# Shaping a nanobody against a Kytococcus DUF6318 family protein

The target, a DUF6318 family protein from Kytococcus or one domain of it: EGAEAFARWYIETLSYLYEHPKAGVLDKYAGEDCNTCARHVRVARESEERNERADGETYTVLGTGEPLPEEGGFHVTVGFRQNPTTVRDSDGNVVEELSEQPEYGYTFKLHHQGRWVIQKMHPNPEPYYERDGK

The starting nanobody: EVQLVESGGGLVQPGGSLRLSCAASGSISDVEVMAWYRQAPGKGRELVAGIYDGDEIKYADSVKGRFTISRDNAKNTLYLQMNSLRPEDTAVYYCAFIKLGPTRGPDKLYWGQGTLVTVSS

A model of the two together, with the target as the first chain:
């Protein structure tokens, strides 16, 4: 249960945190130079502070790619669909409307130092991955 | 909303050169991913070259040393210089951008309509 499982878990957890924001969940996996990680950490914290929640699942994971070893770690890709959702505050006011996006993914550069650390991650417009349940 | 328009495709002989342009309707200075993909007849779309995190460049092995990706932020344009073209480079070439939301949002993915490159005698 290595790099693929962690990357899938990360995307599923990010989706959960849009629905149920909580600070401090993703922070320990964020590498020092991972700007995208920092954004995910900030968004979760700010959403919790403002009590702003998505009304449904943001990402549906569609599959993962085989990890590619490299110096210092692994590259792994997760493919997913971005679902439409509405973000509301505690009074029910619409804060943001999130659009459906075509299938895309994230590519992770991972290192394991007692836990997984994301050195970098970036979105990927046309990821290569094996679909779940094929 | 960002619109992407590719240009610069055409018919060229093997060994020739073309320069593709992808003009964006808005600023590209903070776009997270800018990439060229291509799709040959009967095949899936494949990465040709990309700029990631603003400055990390990757190329497909098949084009390394022949193609160069670059951008001009003042003109909001992504380029692909293609040298030493081969018949197997024949494809529709697409640009793709991913722009990150300023405060919350999931990514915004944009594709161009494509420009045809034909390498043939």
């Amino acid at each position: 249960e290595g790099a693929e499982a962690f990357a899938r878990w990360y995307i599923e957890t990010l989706s959960y945190l849009y629905e149920h924001p909580k600070a401090g969940v993703l922070d320990k996996y964020a590498g020092e130079d991972c700007n995208t990680c920092a954004r995910h950490v900030r968004v979760a914290r700010e959403s919790e502070e403002r009590n702003e929640r998505a009304d449904g699942e943001t990402y549906t994971v569609l599959g993962t790619g085989e990890p590619l070893p490299e110096e210092g770690g692994f590259h792994v890709t997760v493919g997913f669909r971005q679902n439409p959702t509405t973000v509301r505050d505690s009074d029910g006011n619409v804060v943001e409307e999130l659009s459906e996006q075509p299938e895309y993914g994230y590519t992770f550069k991972l290192h394991h130092q007692g836990r997984w650390v994301i050195q970098k991650m970036h979105p990927n417009p046309e990821p290569y991955y094996e679909r779940d349940g094929k | 909303e960002v619109q992407l328009v590719e240009s610069g495709g055409g018919l060229v002989q093997p060994g020739g050169s073309l320069r593709l342009s992808c003009a964006a309707s808005g600023s590209i200075s903070d776009v997270e991913v800018m990439a060229w993909y291509r799709q040959a007849p009967g095949k899936g779309r494949e990465l040709v070259a990309g700029i990631y995190d603003g400055d990390e460049i990757k190329y497909a092995d098949s084009v390394k040393g022949r193609f160069t990706i670059s951008r001009d932020n003042a003109k909001n344009t992504l380029y692909l210089q293609m040298n030493s073209l081969r018949p197997e480079d024949t494809a529709v070439y697409y640009c793709a951008f991913i722009k990150l939301g300023p405060t919350r949002g999931p990514d915004k993915l944009y594709w161009g309509q494509g420009t045809l490159v034909t390498v043939s005698s």

The binder's CDR3 loop lies against a target helix carrying Arg39 and Val43, and reaches across to target Glu52, Leu98 and Tyr104. CDR1, CDR2 and the framework join it around the target segment from Lys120 to Glu126, which includes Pro123 and Pro125.

All structures and binding outcomes here are computed, not measured. Numbering runs sequentially along each chain and follows no antibody scheme. Each step makes substitutions in the best binder so far, called the parent.

## The CDR3 loop and the CDR2 edge

Step 1. What happens with Glu32 to Arg, Gly105 to Asn, Pro106 to Arg and Asp107 to Tyr? Glu32 rests on target Pro123, Gly105 makes little contact, Pro106 lies against target Leu98, and Asp107 forms a salt bridge with target Arg39.

Prediction: Binding is essentially unchanged, and the parent stays. Arg106 pairs with target Glu96 and Tyr107 hydrogen-bonds to target Arg39, but Arg32 brings a like charge near that arginine. Gains and costs may cancel.

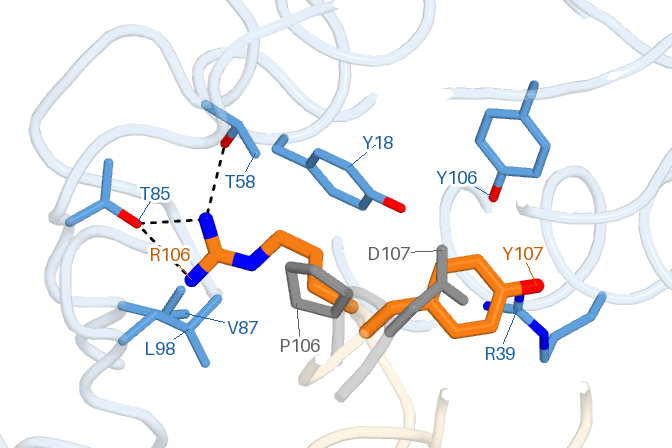
Asp107 to Tyr and Pro106 to Arg, with old side chains gray, new ones orange, and target residues, including Tyr18 and Arg39, blue. These views use one predicted model apiece and draw its polar contacts as dashes; the text counts only contacts that most of the models share.

Step 2. What about Tyr52 to Phe, against target His122, with Gly101 to Arg, which grazes target Arg39?

Prediction: The modelled interface deteriorates. Both positions keep their contacts, but binder Arg104 loses a hydrogen bond to target Ser47. Another positive charge near target Arg39 may be unwelcome.

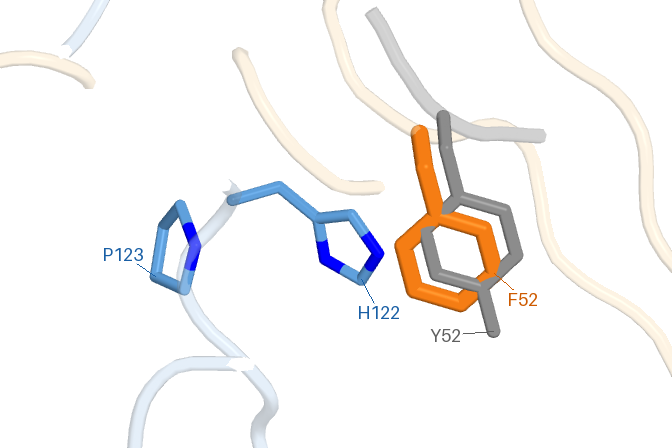
Tyr52 to Phe beside target His122 and Pro123.

Step 3. How do Tyr52 to Arg, Lys58 to Phe and Ala96 to Val fare? Tyr52 contacts target His122, Lys58 brushes it, and Ala96 sits on target Pro125.

Prediction: Binding is about the same, so the parent remains. Arg52 and Val96 keep the old contacts and Phe58 finds no steady partner, suggesting some tolerance here.

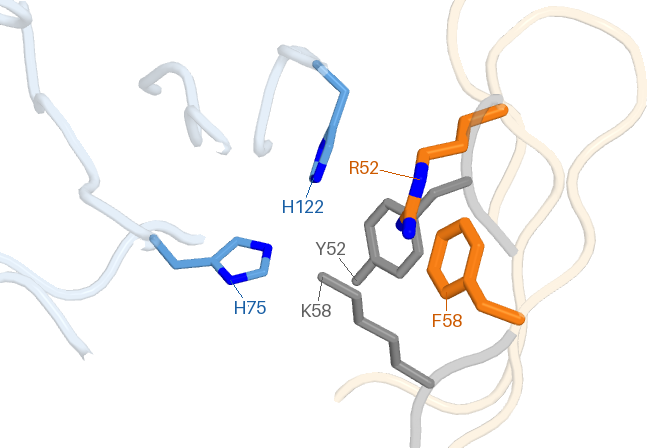
Tyr52 to Arg and Lys58 to Phe near target His75 and His122.

Step 4. What follows from Thr103 to Lys and Asp107 to Leu? Thr103 skims the target helix, while Asp107 pairs with target Arg39 and lies against target Tyr104 and Pro123.

Prediction: Binding is improved, and this becomes the parent. Lys103 forms a salt bridge with target Glu52 and contacts target Glu96, though it nears the like charge of target Arg50. Leu107 gives up the ion pair but keeps the packing. A surface of aromatic and proline rings plausibly suits leucine, although either substitution could be responsible.

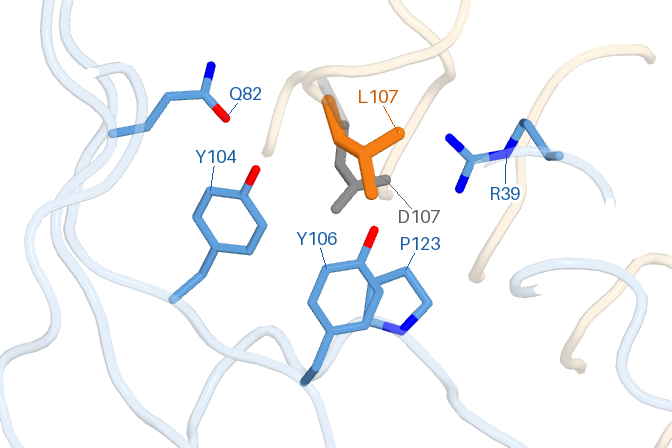
Asp107 to Leu among target Arg39, Tyr104, Tyr106 and Pro123.

## Around target Glu96 and the two prolines

Step 5. What do Ile98 to Val, Gly101 to Asn and Lys103 to Thr do? Ile98 covers target Pro123 and Pro125, Gly101 grazes target Glu96, and Lys103 engages target Glu52 and Glu96.

Prediction: Binding is much weaker. Val98 still covers the prolines and Asn101 hydrogen-bonds to target Glu96, but Thr103 hardly reaches the target. Losing the lysine's contacts seems the likeliest cost.

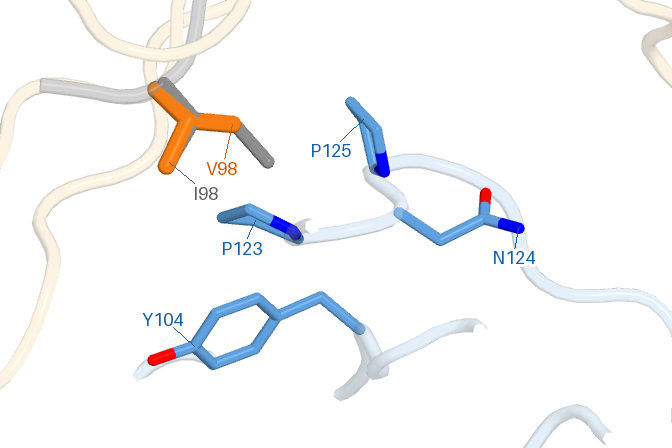
Ile98 to Val beside target Pro123 and Pro125.

Step 6. What if Gly101 to Asn comes with Glu56 to Asp? Gly101 skims target Glu96, and Glu56 forms a salt bridge with target Lys120.

Prediction: The modelled interface deteriorates sharply. Asp56 has no steady contact, probably because it is a carbon too short, and Asn101 makes no hydrogen bond to the target. Binder Val33 and Ala96 also leave target Pro125.

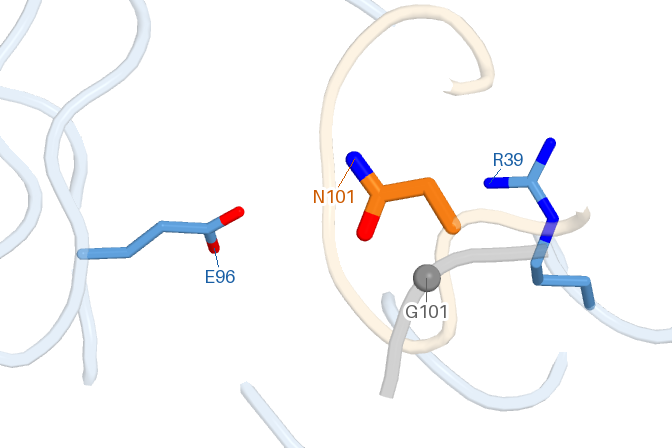
Gly101 to Asn near target Arg39 and Glu96, with the old binder overlaid on the new pose.

Step 7. Where do Asp53 to Ser, Gly105 to Lys, Leu107 to Ala and Leu109 to Ile lead? Asp53 makes little contact, the Gly105 backbone bonds to target Arg39, and both leucines lean on target Tyr104.

Prediction: Binding is greatly reduced. The pose shifts, Lys105 lies against target Glu96, and neither Ala107 nor Ile109 holds target Tyr104. Alanine may be too small to seat the loop, or lysine too bulky to replace glycine.

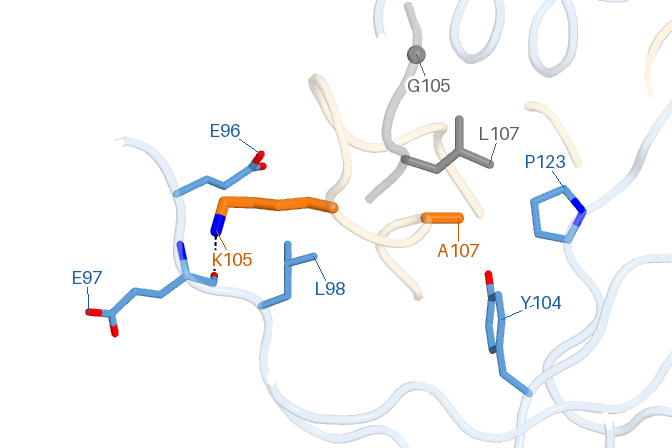
Leu107 to Ala and Gly105 to Lys near target Glu96, Tyr104 and Pro123, with the old binder overlaid on the new pose.

Step 8. What comes of Ser29 to Thr, Val33 to Leu, Leu100 to Ala and Gly101 to Asn? Ser29 has no steady partner, Val33 touches target Pro123 and Pro125, Leu100 rests on target Arg39, and Gly101 brushes target Glu96.

Prediction: The modelled interface improves, and all four carry forward. Leu33 keeps target Pro125 and Ala100 keeps target Arg39. Target Glu96 gains a hydrogen bond from Asn101 and a salt bridge from binder Arg104. Since Asn101 also appears in steps 5 and 6, context seems to matter: perhaps the smaller Ala100 lets the loop settle.

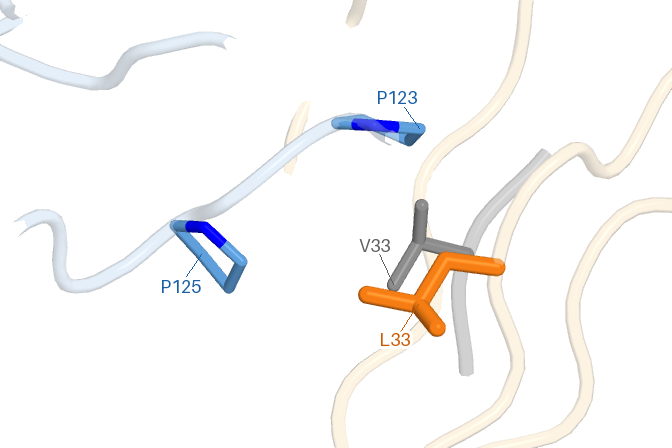
Val33 to Leu beside target Pro123 and Pro125.

## From target Glu52 to target Tyr104

Step 9. How does the binder respond to Asp53 to Ser and Arg104 to Lys? Asp53 grazes target Asn35, while Arg104 bridges target Glu52 and Glu96 and lies on target Val87 and Leu98.

Prediction: Binding is reduced. Ser53 stays marginal, and Lys104 keeps the bridge to target Glu52 but loses the other bridge and the packing. Arginine's broad guanidinium group probably spans the acids better.

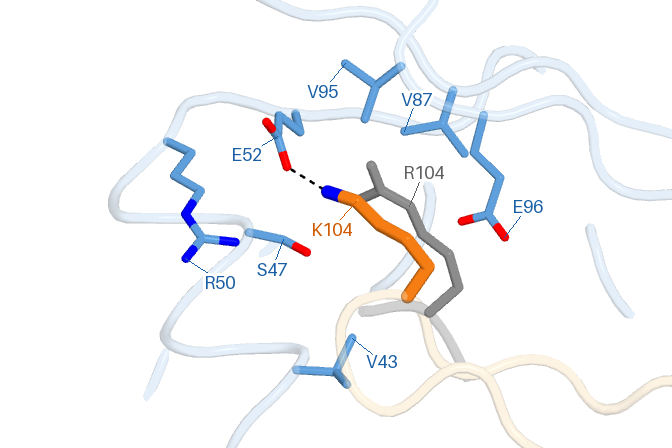
Arg104 to Lys among target Arg50, Glu52, Val87 and Glu96.

Step 10. What about Asp53 to Glu, Ala100 to Gly and Leu107 to Asp? Asp53 skims target Asn35, Ala100 touches target Arg39, and Leu107 sits among target Tyr104, Tyr106 and Pro123.

Prediction: Binding is far weaker. Glu53 hydrogen-bonds to target Asn35, and Gly100 loses contact. Asp107 pairs with target Arg39, while binder Glu32 loses its bridge to that residue. The design appears to swap one ion pair for another and sacrifice the leucine's packing.

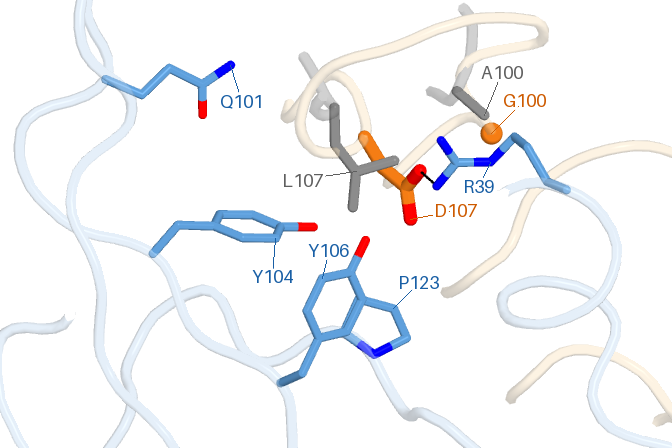
Leu107 to Asp and Ala100 to Gly near target Arg39, Tyr104 and Tyr106.

Step 11. What is the effect of Asp30 to Asn, Ile98 to Val and Leu109 to Ile? Asp30 has no steady contact, Ile98 covers target Pro123 and Pro125, and Leu109 touches target Gln101, Tyr104 and Pro125.

Prediction: Binding is stronger, giving a new parent. The substituted positions keep their contacts, while binder Leu33 and Tyr52 now reach target Pro123. The reshaped side chains may let their neighbors fit more closely.

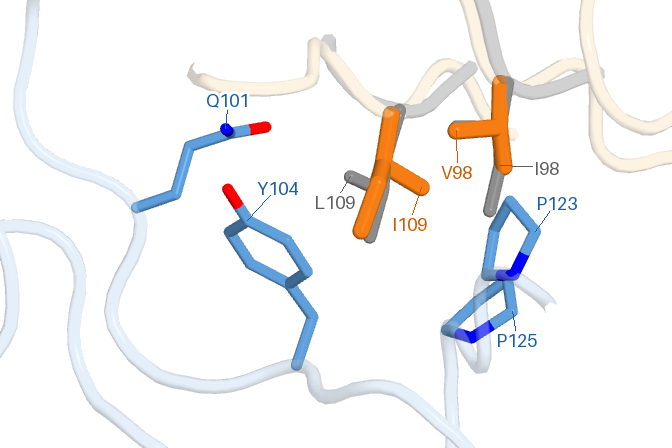
Leu109 to Ile and Ile98 to Val against target Tyr104, Pro123 and Pro125.

## Target His122 and the CDR3 contacts

Step 12. How do Tyr52 to Lys and Pro106 to Met fare? Tyr52 lies on target His122 and Pro123, and Pro106 on target Tyr18, Gln82 and Leu98.

Prediction: The modelled interface deteriorates. Lys52 hydrogen-bonds to target His122, but it and binder Leu33 lose target Pro123. Met106 keeps the proline's partners, so any cost there may lie in a more flexible loop.

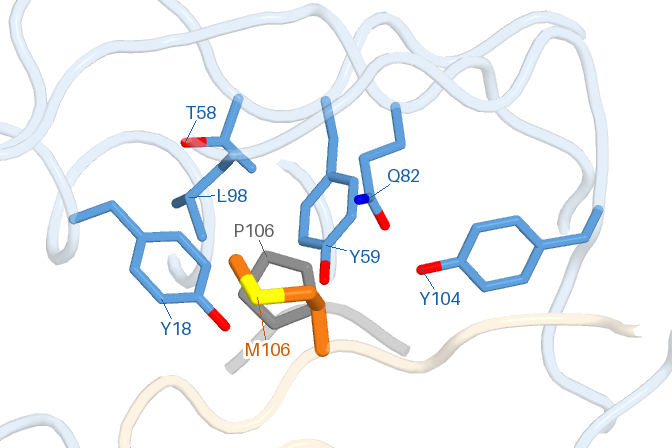
Pro106 to Met among target Tyr18, Gln82 and Leu98.

Step 13. What happens with Lys58 to Tyr, Asn101 to Met, Lys103 to Gln and Ile109 to Tyr? Lys58 touches target His122, Asn101 bonds to target Glu96, Lys103 now only skims the target helix, and the Ile109 backbone bonds to target Gln101.

Prediction: Binding is sharply reduced. Tyr58 loses contact and Gln103 stays marginal. Met101 finds target Leu98 and Tyr109 bonds to the backbone of target Gly105, but both original hydrogen bonds disappear. The bulky Tyr109 may displace the loop.

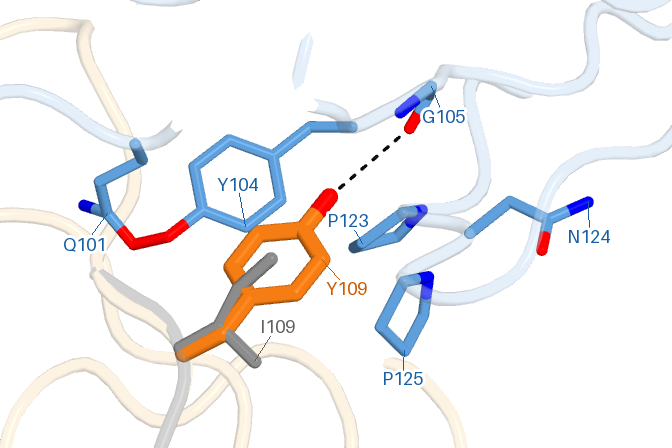
Ile109 to Tyr near target Gln101, Tyr104, Gly105 and Pro125.

Step 14. What do Asp53 to Gly, Ala100 to Pro, Asn101 to Glu and Gly105 to His bring? Asp53 is peripheral, Ala100 and Gly105 contact target Arg39, and Asn101 bonds to target Glu96.

Prediction: The modelled interface deteriorates greatly. Pro100 and His105 still contact target Arg39, but target Glu96 loses both that hydrogen bond and its bridge to binder Arg104. Repulsion from the new Glu101 is a plausible cause.

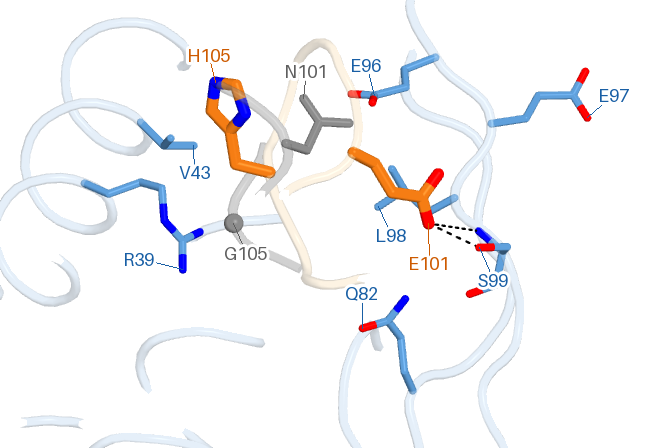
Gly105 to His and Asn101 to Glu near target Arg39, Val43 and Glu96.

Step 15. What if the loop takes Asn101 to His, Pro102 to Asn, Arg104 to Ser and Gly105 to Gln? Asn101 and Arg104 share target Glu96, while the Pro102 and Gly105 backbones bond to target Arg42 and Arg39, respectively.

Prediction: Binding is weaker. His101, Asn102 and Ser104 make little or no contact. Gln105 adds contacts with target Tyr18 and Val43, apparently not enough to replace the lost bonds and salt bridges.

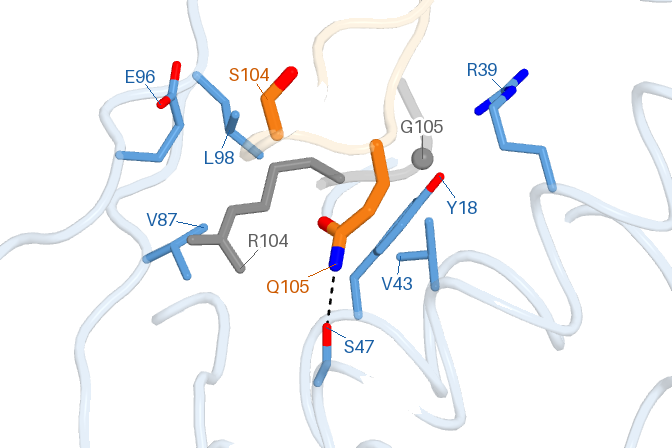
Arg104 to Ser and Gly105 to Gln among target Tyr18, Val43 and Glu96.

Step 16. Where do Asn101 to Thr, Leu107 to Ile and Ile109 to Pro lead? Asn101 bonds to target Glu96, while Leu107 and Ile109 lean on target Tyr104 and make backbone hydrogen bonds to target Gln101.

Prediction: Binding is greatly reduced. Thr101 turns to target Arg39, Ile107 scarcely reaches the target, and Pro109 keeps its packing without the hydrogen bond. Proline lacks a backbone NH, which may help explain that loss.

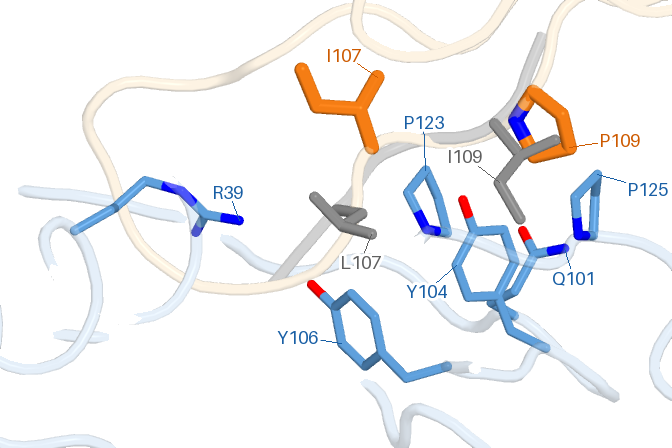
Leu107 to Ile and Ile109 to Pro beside target Gln101, Tyr104 and Pro125.

Step 17. What comes of Lys58 to Leu, Arg104 to Lys and Leu107 to Ile? Lys58 touches target His122, Arg104 bridges target Glu52 and Glu96, and Leu107 contacts target Tyr104, Tyr106 and Pro123.

Prediction: The modelled interface deteriorates steeply. Leu58 makes only slight contact, Lys104 trades the salt bridges for a hydrogen bond to target Ser47, and Ile107 loses target Tyr106 and Pro123. Isoleucine branches closer to the backbone than leucine and probably fits this patch less well.

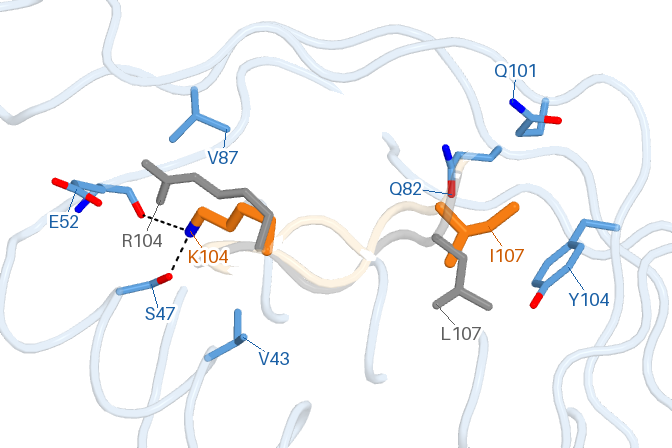
Arg104 to Lys and Leu107 to Ile near target Ser47, Glu52 and Tyr104.

## The whole interface

The best design comes from step 11, with predicted binding far stronger than at the start and a confidently modelled interface. It carries Ser29 to Thr, Asp30 to Asn, Val33 to Leu, Ile98 to Val, Leu100 to Ala, Gly101 to Asn, Thr103 to Lys, Asp107 to Leu and Leu109 to Ile.

Its sequence: EVQLVESGGGLVQPGGSLRLSCAASGSITNVELMAWYRQAPGKGRELVAGIYDGDEIKYADSVKGRFTISRDNAKNTLYLQMNSLRPEDTAVYYCAFVKANPKRGPLKIYWGQGTLVTVSS

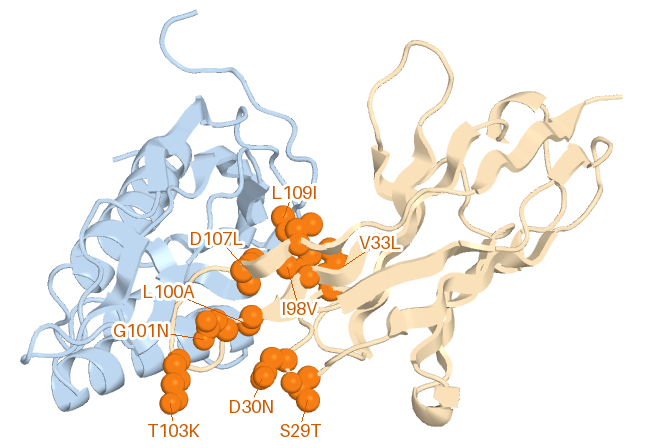
The final complex, with the target pale blue, the binder pale orange and side chains that differ from the start as orange spheres.

No substitution is tested alone, so the preferences at each position are inferences.

The predictions favor well-fitted nonpolar side chains over target Tyr104, Tyr106, Pro123 and Pro125. Binder Leu107 appears central, supported by Leu33, Tyr37, Tyr52, Val98, Ile109 and Trp111. Binder position 109 accepts leucine or isoleucine, ideally keeping its backbone bond to target Gln101.

On the polar side, they favor binder Arg104 between target Glu52 and Glu96, with a neutral hydrogen-bond donor, Asn101, beside the latter. They also favor binder Lys103, though its slight final contacts do not explain why. Binder Glu32 and Glu56 pair with target Arg39 and Lys120, respectively, while the binder's small Ala100 and Gly105 sit against that arginine.

The binder changes to avoid, going by the predictions, are replacing Arg104 or Lys103, shortening Glu56, putting a charge at 101, placing proline or tyrosine at 109, and exchanging Leu107 for alanine, aspartate or even isoleucine.